# Substitutions in a nanobody against a thioredoxin family protein

Target, a thioredoxin family protein from Paenibacillus: MSKRIEIFTDGSAESEAVVKQVRKLACPKCTVHVHNINGECEMRVKKYGIQSVPAVVMDGKLINLKALKRG

Starting binder, a nanobody (VHH): QVQLQESGGGLVQAGGSLRLSCAGSGRYDLVYYNAWFRQAPGKEREFVSSIFVRSGLNVYRDSVKGRFTIARDNAANAVYLQMNSLKPEDTAVYYCAARRRGQSGPYWGQGTQVTVSS

Predicted complex (target, then binder):
């Protein structure tokens, strides 16, 4: 089974580091999609309840990045 | 077609607060998105916060979430950024931005300097 991973970034070095970390950790069959918050994203922001960037959504569920950053 | 003017910048000690204002004028009827960006010397302009006009949803750069609050006064075509618990790393020129339907790029203001001393 593959998983759909969506990453919301602001293009900063900090958010790009999150993208790189997620790509390293992604399973072989996972797909990773990167969205810039400064583009057309209002519907995704509403749908997933995004309040800050960078943000990671896996199969439609927002992931707690604070746990990821600590580890 | 859209003009933006920032104000409210200044010098403040770490831990302090400032409130930035952005006055919008011109063809504002189709503006759907407002944002704040900042740029420190030698660095690229970076996203701080945004607000979608219709829904009122807002998004923050992670490093300012919980310290900064974006707000919009629709009647005045004004956008605000309340900045609390300021840190030296917040030192930058802050720019207001707006996106208008039918245009590919954003409109920018001239910027206002915020300097946070330790």
């Amino acid at each position: 089974m593959s998983k759909r991973i969506e990453i919301f970034t602001d293009g900063s070095a900090e958010s790009e580091a999150v993208v790189k970390q997620v790509r390293k950790l992604a399973c072989p069959k996972c797909t990773v999609h990167v969205h810039n918050i400064n583009g057309e994203c209002e519907m995704r922001v509403k749908k997933y309840g995004i309040q800050s960037v960078p943000a990671v959504v896996m199969d439609g569920k927002l992931i707690n990045l604070k746990a990821l950053k600590r580890g | 077609q859209v003009q933006l003017q920032e104000s409210g910048g200044g010098l403040v000690q770490a831990g302090g607060s400032l409130r930035l204002s952005c006055a919008g004028s011109g063809r504002y009827d189709l503006v759907y998105y407002n944002a704040w960006f900042r740029q420190a010397p030698g660095k690229e302009r970076e996203f701080v916060s945004s607000i979608f006009v219709r829904s009122g949803l807002n998004v923050y750069r992670d490093s300012v979430k919980g310290r900064f609050t974006i707000a919009r006064d629709n009647a005045a075509n004004a956008v605000y950024l309340q900045m609390n618990s300021l840190k030296p790393e917040d030192t930058a020129v802050y720019y207001c931005a707006a996106r208008r339907r039918g245009q590919s790029g954003p409109y920018w203001g001239q910027g206002t300097q915020v300097t946070v001393s330790s």

Residues are numbered sequentially along each chain, not by an antibody scheme. Nothing was measured: all structures and outcomes are computational predictions.

The site combined target loop residues (D10, S12, I37 to C41, I50 to P54) with helical ones (E14, E42, V45, K46). It offered acidic side chains, exposed backbone and a hydrophobic patch of I37, V45 and V53. The nanobody met it with all three CDR loops and part of its framework.

Each variant was built on the best design so far, the baseline, and replaced it only if predicted to be better.

## V59L

V59L was evaluated for binding, and the prediction was strongly unfavorable. Binder V59, in CDR2, had packed against target I37, V45 and S52; with leucine, no reliable binding mode emerged. Leucine is longer and branches farther from the backbone, so the failure suggested a snug fit around valine.

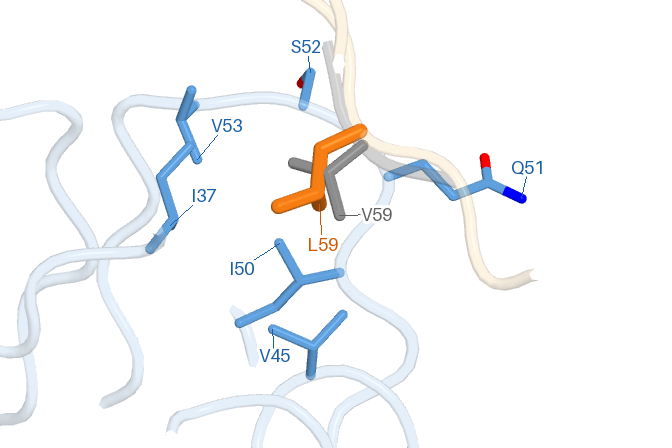
V59L among target I37, V45 and I50 to V53, with the old side chain gray, the new one orange and target residues blue. Here and below, any dashes link polar atoms that lie close in one sampled model; some don't hold up in repeat predictions, and the text doesn't count them.

## N58D and V59A

This variant showed a large predicted loss in affinity and could not be placed confidently. Binder N58 had only grazed target I50 and Q51. Alanine at 59 would leave less carbon against the hydrophobic patch, although the new charge at 58 may also have contributed.

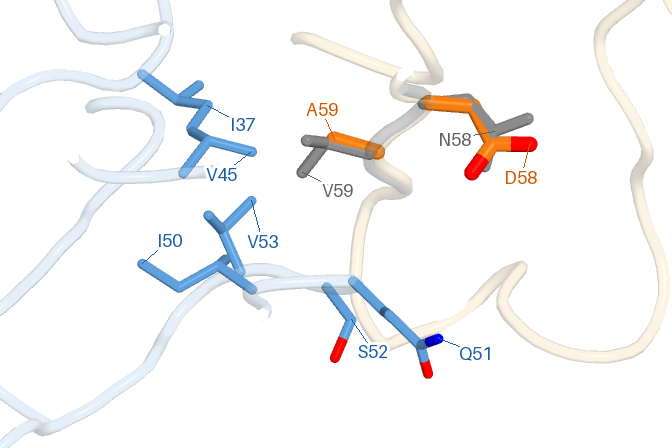
N58D and V59A, overlaid on the baseline pose, near target I37, V45 and S52.

## Y33F and F52V

Introduced together, Y33F and F52V severely compromised predicted affinity, leaving the complex uncertain. Binder Y33, in CDR1, had hydrogen-bonded to target N38, while F52, in CDR2, had rested on target E42 and V45. The pair removed both a hydroxyl and an aromatic ring, and their effects could not be separated.

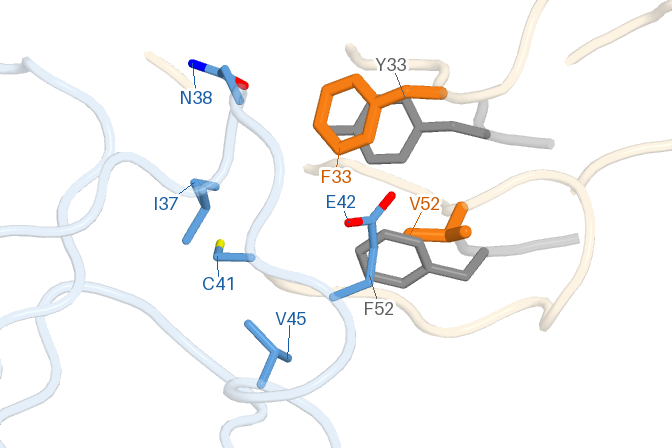
Y33F and F52V near target I37, N38, E42 and V45.

## F52K and L57D

The computed verdict on F52K with L57D was strongly unfavorable, with no dependable pose. Binder F52 and L57 had both covered target V45, and L57 also met K46. Lysine and aspartate might seem to complement target E42 and K46, but charges probably made poor substitutes for that nonpolar cover.

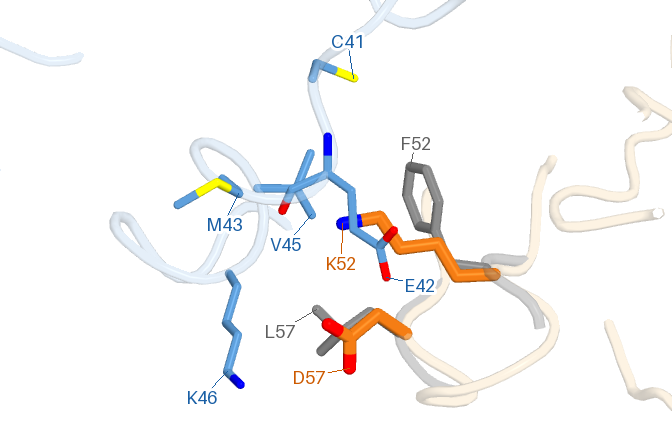
F52K and L57D, overlaid on the baseline pose, near target E42, V45 and K46.

## S55Y and V59H

This pair brought a steep predicted loss in affinity and no convincing complex. Binder S55, in CDR2, had hydrogen-bonded to target E42. Tyrosine may have been too long to keep that bond, and histidine too bulky and polar for valine's place against target I37 and V45.

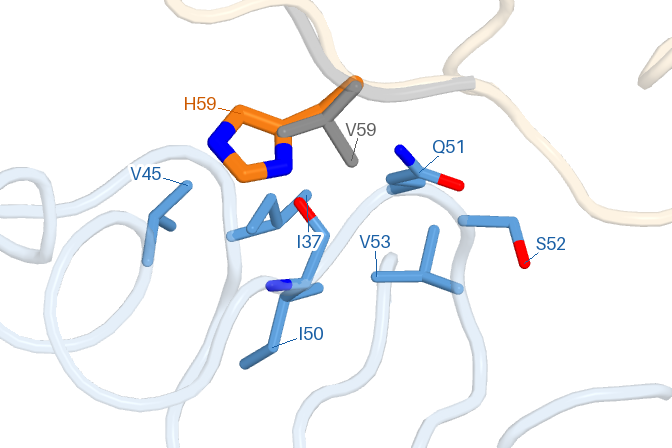
V59H, overlaid on the baseline pose, among target I37, V45 and I50 to V53.

## N34A and N58T

With N34A and N58T, predicted affinity improved, and the variant became the baseline. Binder position 34, in CDR1, made no lasting target contact before or after, and T58 only brushed target I50 and Q51, as asparagine had. The contacts did not explain the gain.

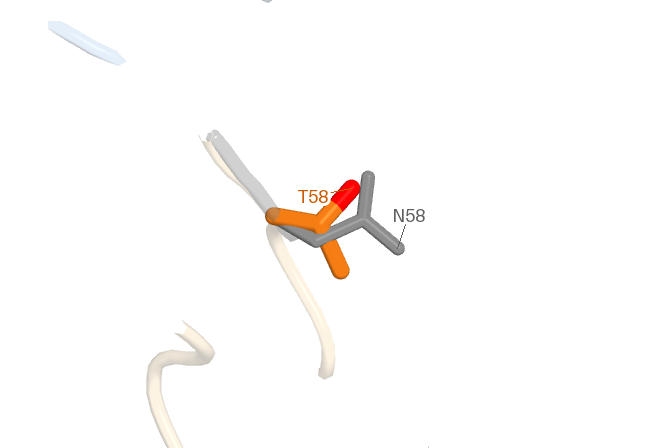
N58T, with no target residue close enough to be drawn.

## Y33T

Y33T was predicted to be favorable and was carried forward. The binder gave up tyrosine's hydrogen bond to target N38, and threonine made no stable contact. However, binder Y32 now packed on target E42, and the backbone of G102, in CDR3, bonded to target E40. The smaller residue may have let the neighboring loops settle closer.

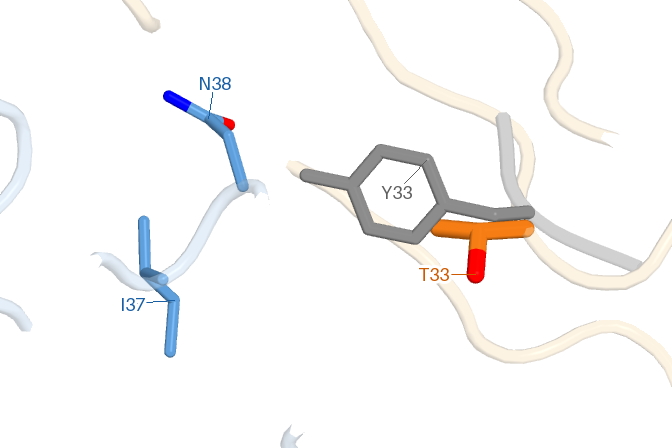
Y33T near target I37 and N38.

## P106F

P106F produced essentially no change in predicted affinity and was not kept. In CDR3, phenylalanine reached target N38, where proline had made no steady contact. Binder R99 also gained a hydrogen bond to the target G39 backbone and a salt bridge with E40. Extra contacts alone did not guarantee a better design.

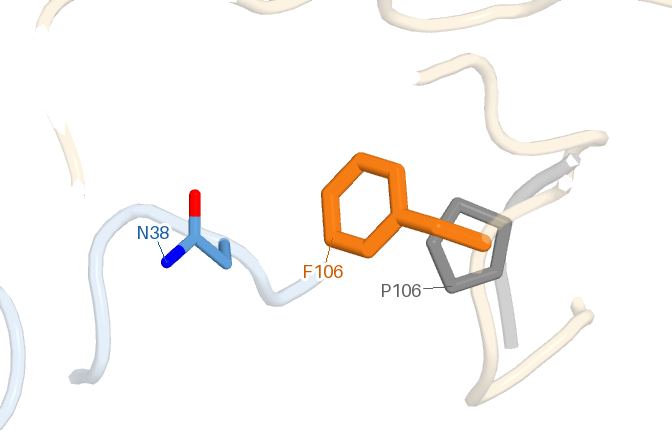
P106F beside target N38.

## F52W and P106F

Together, F52W and P106F improved predicted affinity, and both entered the baseline. Binder W52 covered target C41, E42 and V45, as F52 had in the preceding baseline, and L57 regained contact with V45. The F106 and R99 contacts reappeared. Since P106F alone had been neutral, the broader tryptophan ring probably supplied the gain, possibly with help from F106.

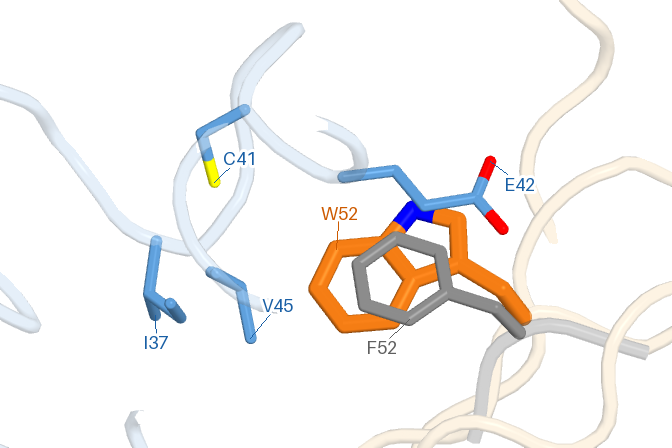
F52W against target I37, C41, E42 and V45.

## S55F and V59I

The prediction for S55F with V59I was strongly unfavorable. Binder F55 traded the hydrogen bond to target E42 for packing on M43 and K46. I59 still touched target I37, S52 and V53, but both it and binder L57 lost V45. Either larger side chain could have pushed CDR2 off the helix.

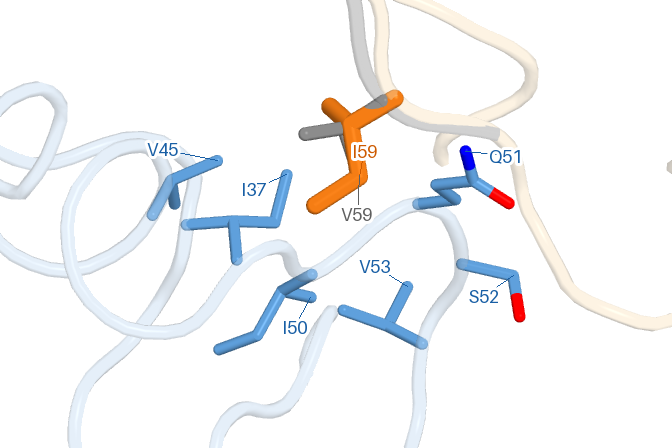
V59I among target I37, V45 and I50 to V53.

## L57R and R99L

This variant suffered a large predicted loss in affinity, and its position on the target was unresolved. Arginine at binder 57 would bring positive charge toward target K46. Leucine at 99 could not reproduce arginine's bonds to the target N38 and G39 backbone or its salt bridge with E40. Either could have been responsible.

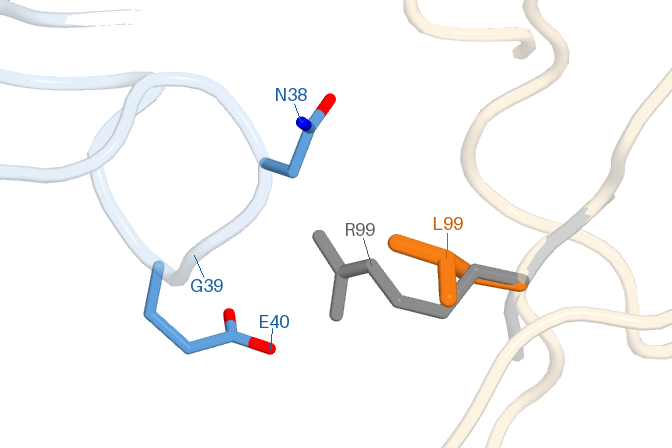
R99L, overlaid on the baseline pose, near target N38, G39 and E40.

## W52N and F106S

W52N with F106S sharply reduced predicted affinity. Binder N52 hydrogen-bonded to target E42 but no longer covered C41 or V45, and S106 lost target N38. Binder Y32 also lost E42, and V59 lost target I37. New polar contacts apparently could not make up for the missing aromatic surface.

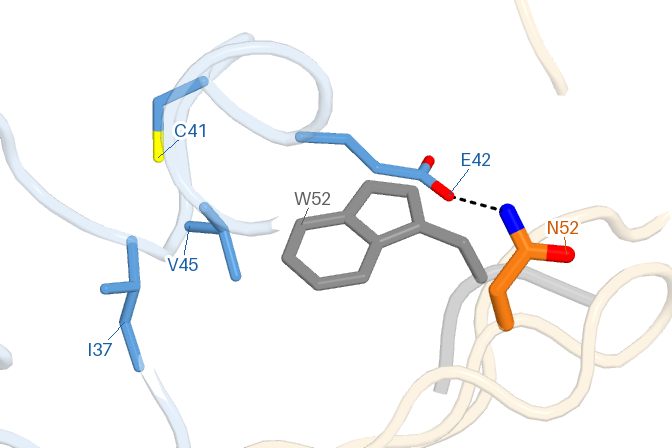
W52N near target I37, C41, E42 and V45.

## R99G and G102R

R99G with G102R was predicted to be unfavorable. Glycine at binder 99 gave up the contacts with target N38, G39 and E40. R102 kept the backbone bond to E40 but added no salt bridge, so moving the positive charge along CDR3 did not seem to replace the original side chain.

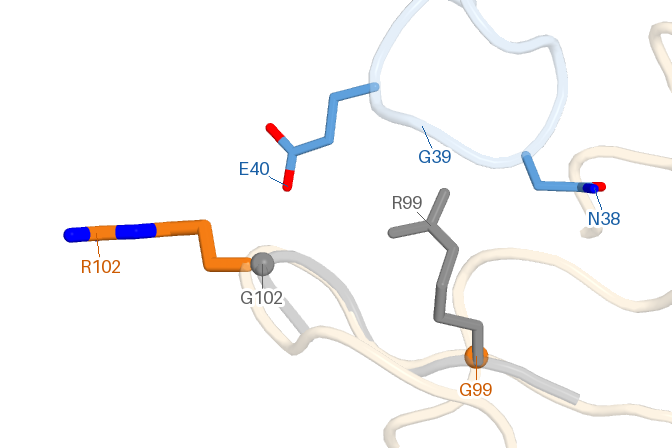
R99G and G102R near target N38, G39 and E40.

## W52Y and S55K

This pair showed a predicted loss in affinity. Binder Y52 retained target E42 and V45 but lost C41, and binder L57 slipped off V45. K55 lost serine's hydrogen bond to E42 and sat near target K46. Reduced packing and charge repulsion were both plausible causes.

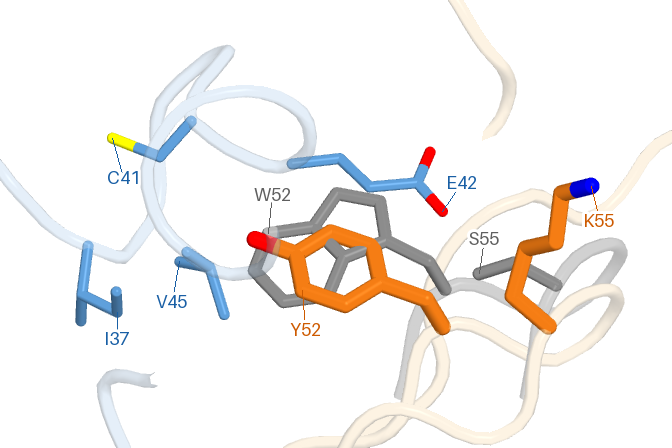
W52Y and S55K near target I37, C41, E42 and V45.

## R99K

With R99K, predicted affinity was conserved, so the baseline kept arginine. Lysine retained the bond to the target N38 backbone but lost G39 and the E40 salt bridge, while binder K65 gained a hydrogen bond to target Q51. The salt bridge therefore looked dispensable when a long, positive side chain still reached N38.

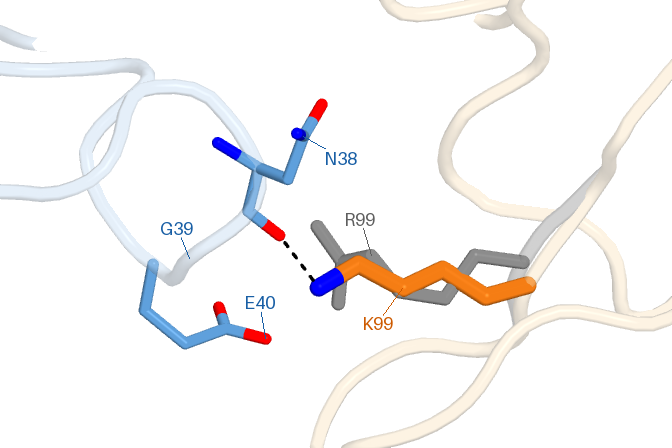
R99K near target N38, G39 and E40.

## L57W

L57W was computed to be neutral and was not adopted. Tryptophan kept target V45 and K46, extended to G49 and I50, and hydrogen-bonded to the I50 backbone. Binder V59 meanwhile lost V45, which may have offset those additions.

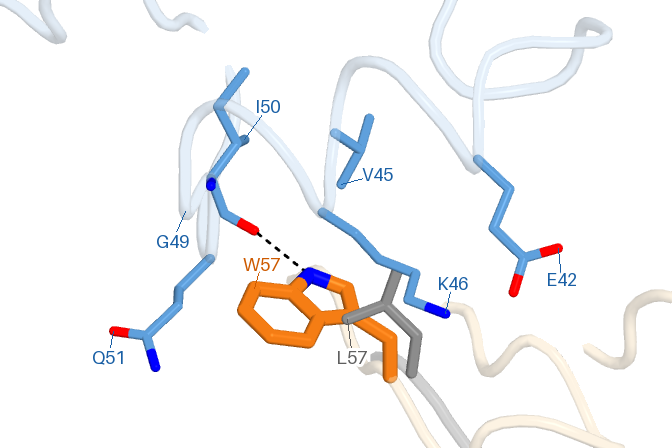
L57W near target V45, K46, G49 and I50.

## Y32H and R99D

This variant gave a predicted loss in affinity. Binder Y32 had packed on and hydrogen-bonded to target E42, which histidine scarcely reached. D99 made no persistent contact, and binder G102 lost its bond to target E40. Aspartate was probably too short and unsuitably charged for this acidic loop, though either substitution could have mattered.

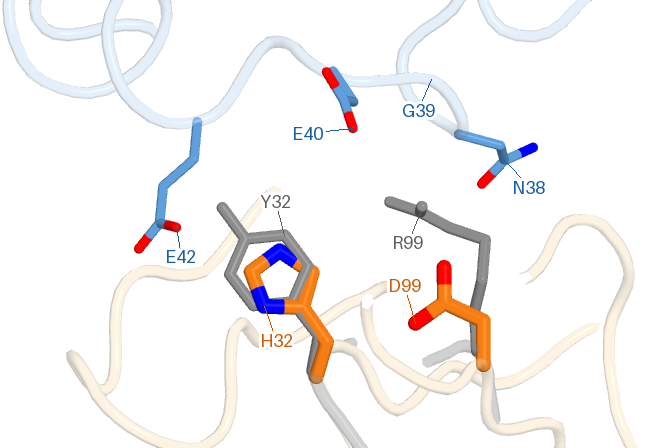
Y32H and R99D near target N38, G39, E40 and E42.

## S55A and V59G

S55A with V59G severely compromised predicted affinity, and no credible pose remained. Alanine lacked the hydroxyl that had bonded to target E42. Glycine removed the binder side chain that had touched target I37, V45, S52 and V53, presumably leaving a gap.

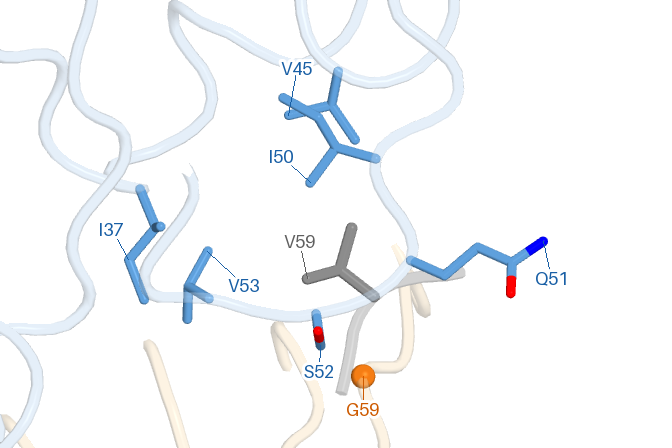
V59G among target I37, V45 and I50 to V53.

## What the predictions favor

The best design carried Y33T, N34A, F52W, N58T and P106F. It was predicted to bind far better than the start, with a confidently modelled interface.

Final sequence: QVQLQESGGGLVQAGGSLRLSCAGSGRYDLVYTAAWFRQAPGKEREFVSSIWVRSGLTVYRDSVKGRFTIARDNAANAVYLQMNSLKPEDTAVYYCAARRRGQSGFYWGQGTQVTVSS

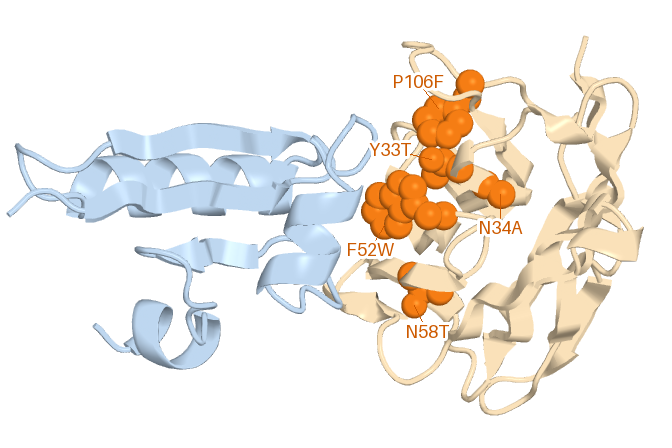
The final complex, with the target pale blue, the binder pale orange and side chains that differ from the start as orange spheres.

The predictions favored close nonpolar packing around target I37 and V45: valine at binder 59, a broad aromatic at 52, preferably tryptophan, and leucine or tryptophan at 57. Every variant that replaced V59 fared far worse, although only leucine was tested alone.

Around that core, they favored binder Y32 and S55 as hydrogen-bond donors to target E42, arginine or lysine at 99 reaching the target N38 backbone, and threonine over tyrosine at 33. The support for Y32 and S55 came only from paired substitutions.

The framework contacts were never varied but persisted. Binder F47 packed on target D10, I37 and V53, Y60 and D62 paired with the target backbone at Q51 and V53, and R61 formed salt bridges with target D10 and E14.

The predictions argued against resizing binder 59, placing small or charged residues at 52, putting charge at 57 or bulk at 55, and removing the long, positive side chain at 99.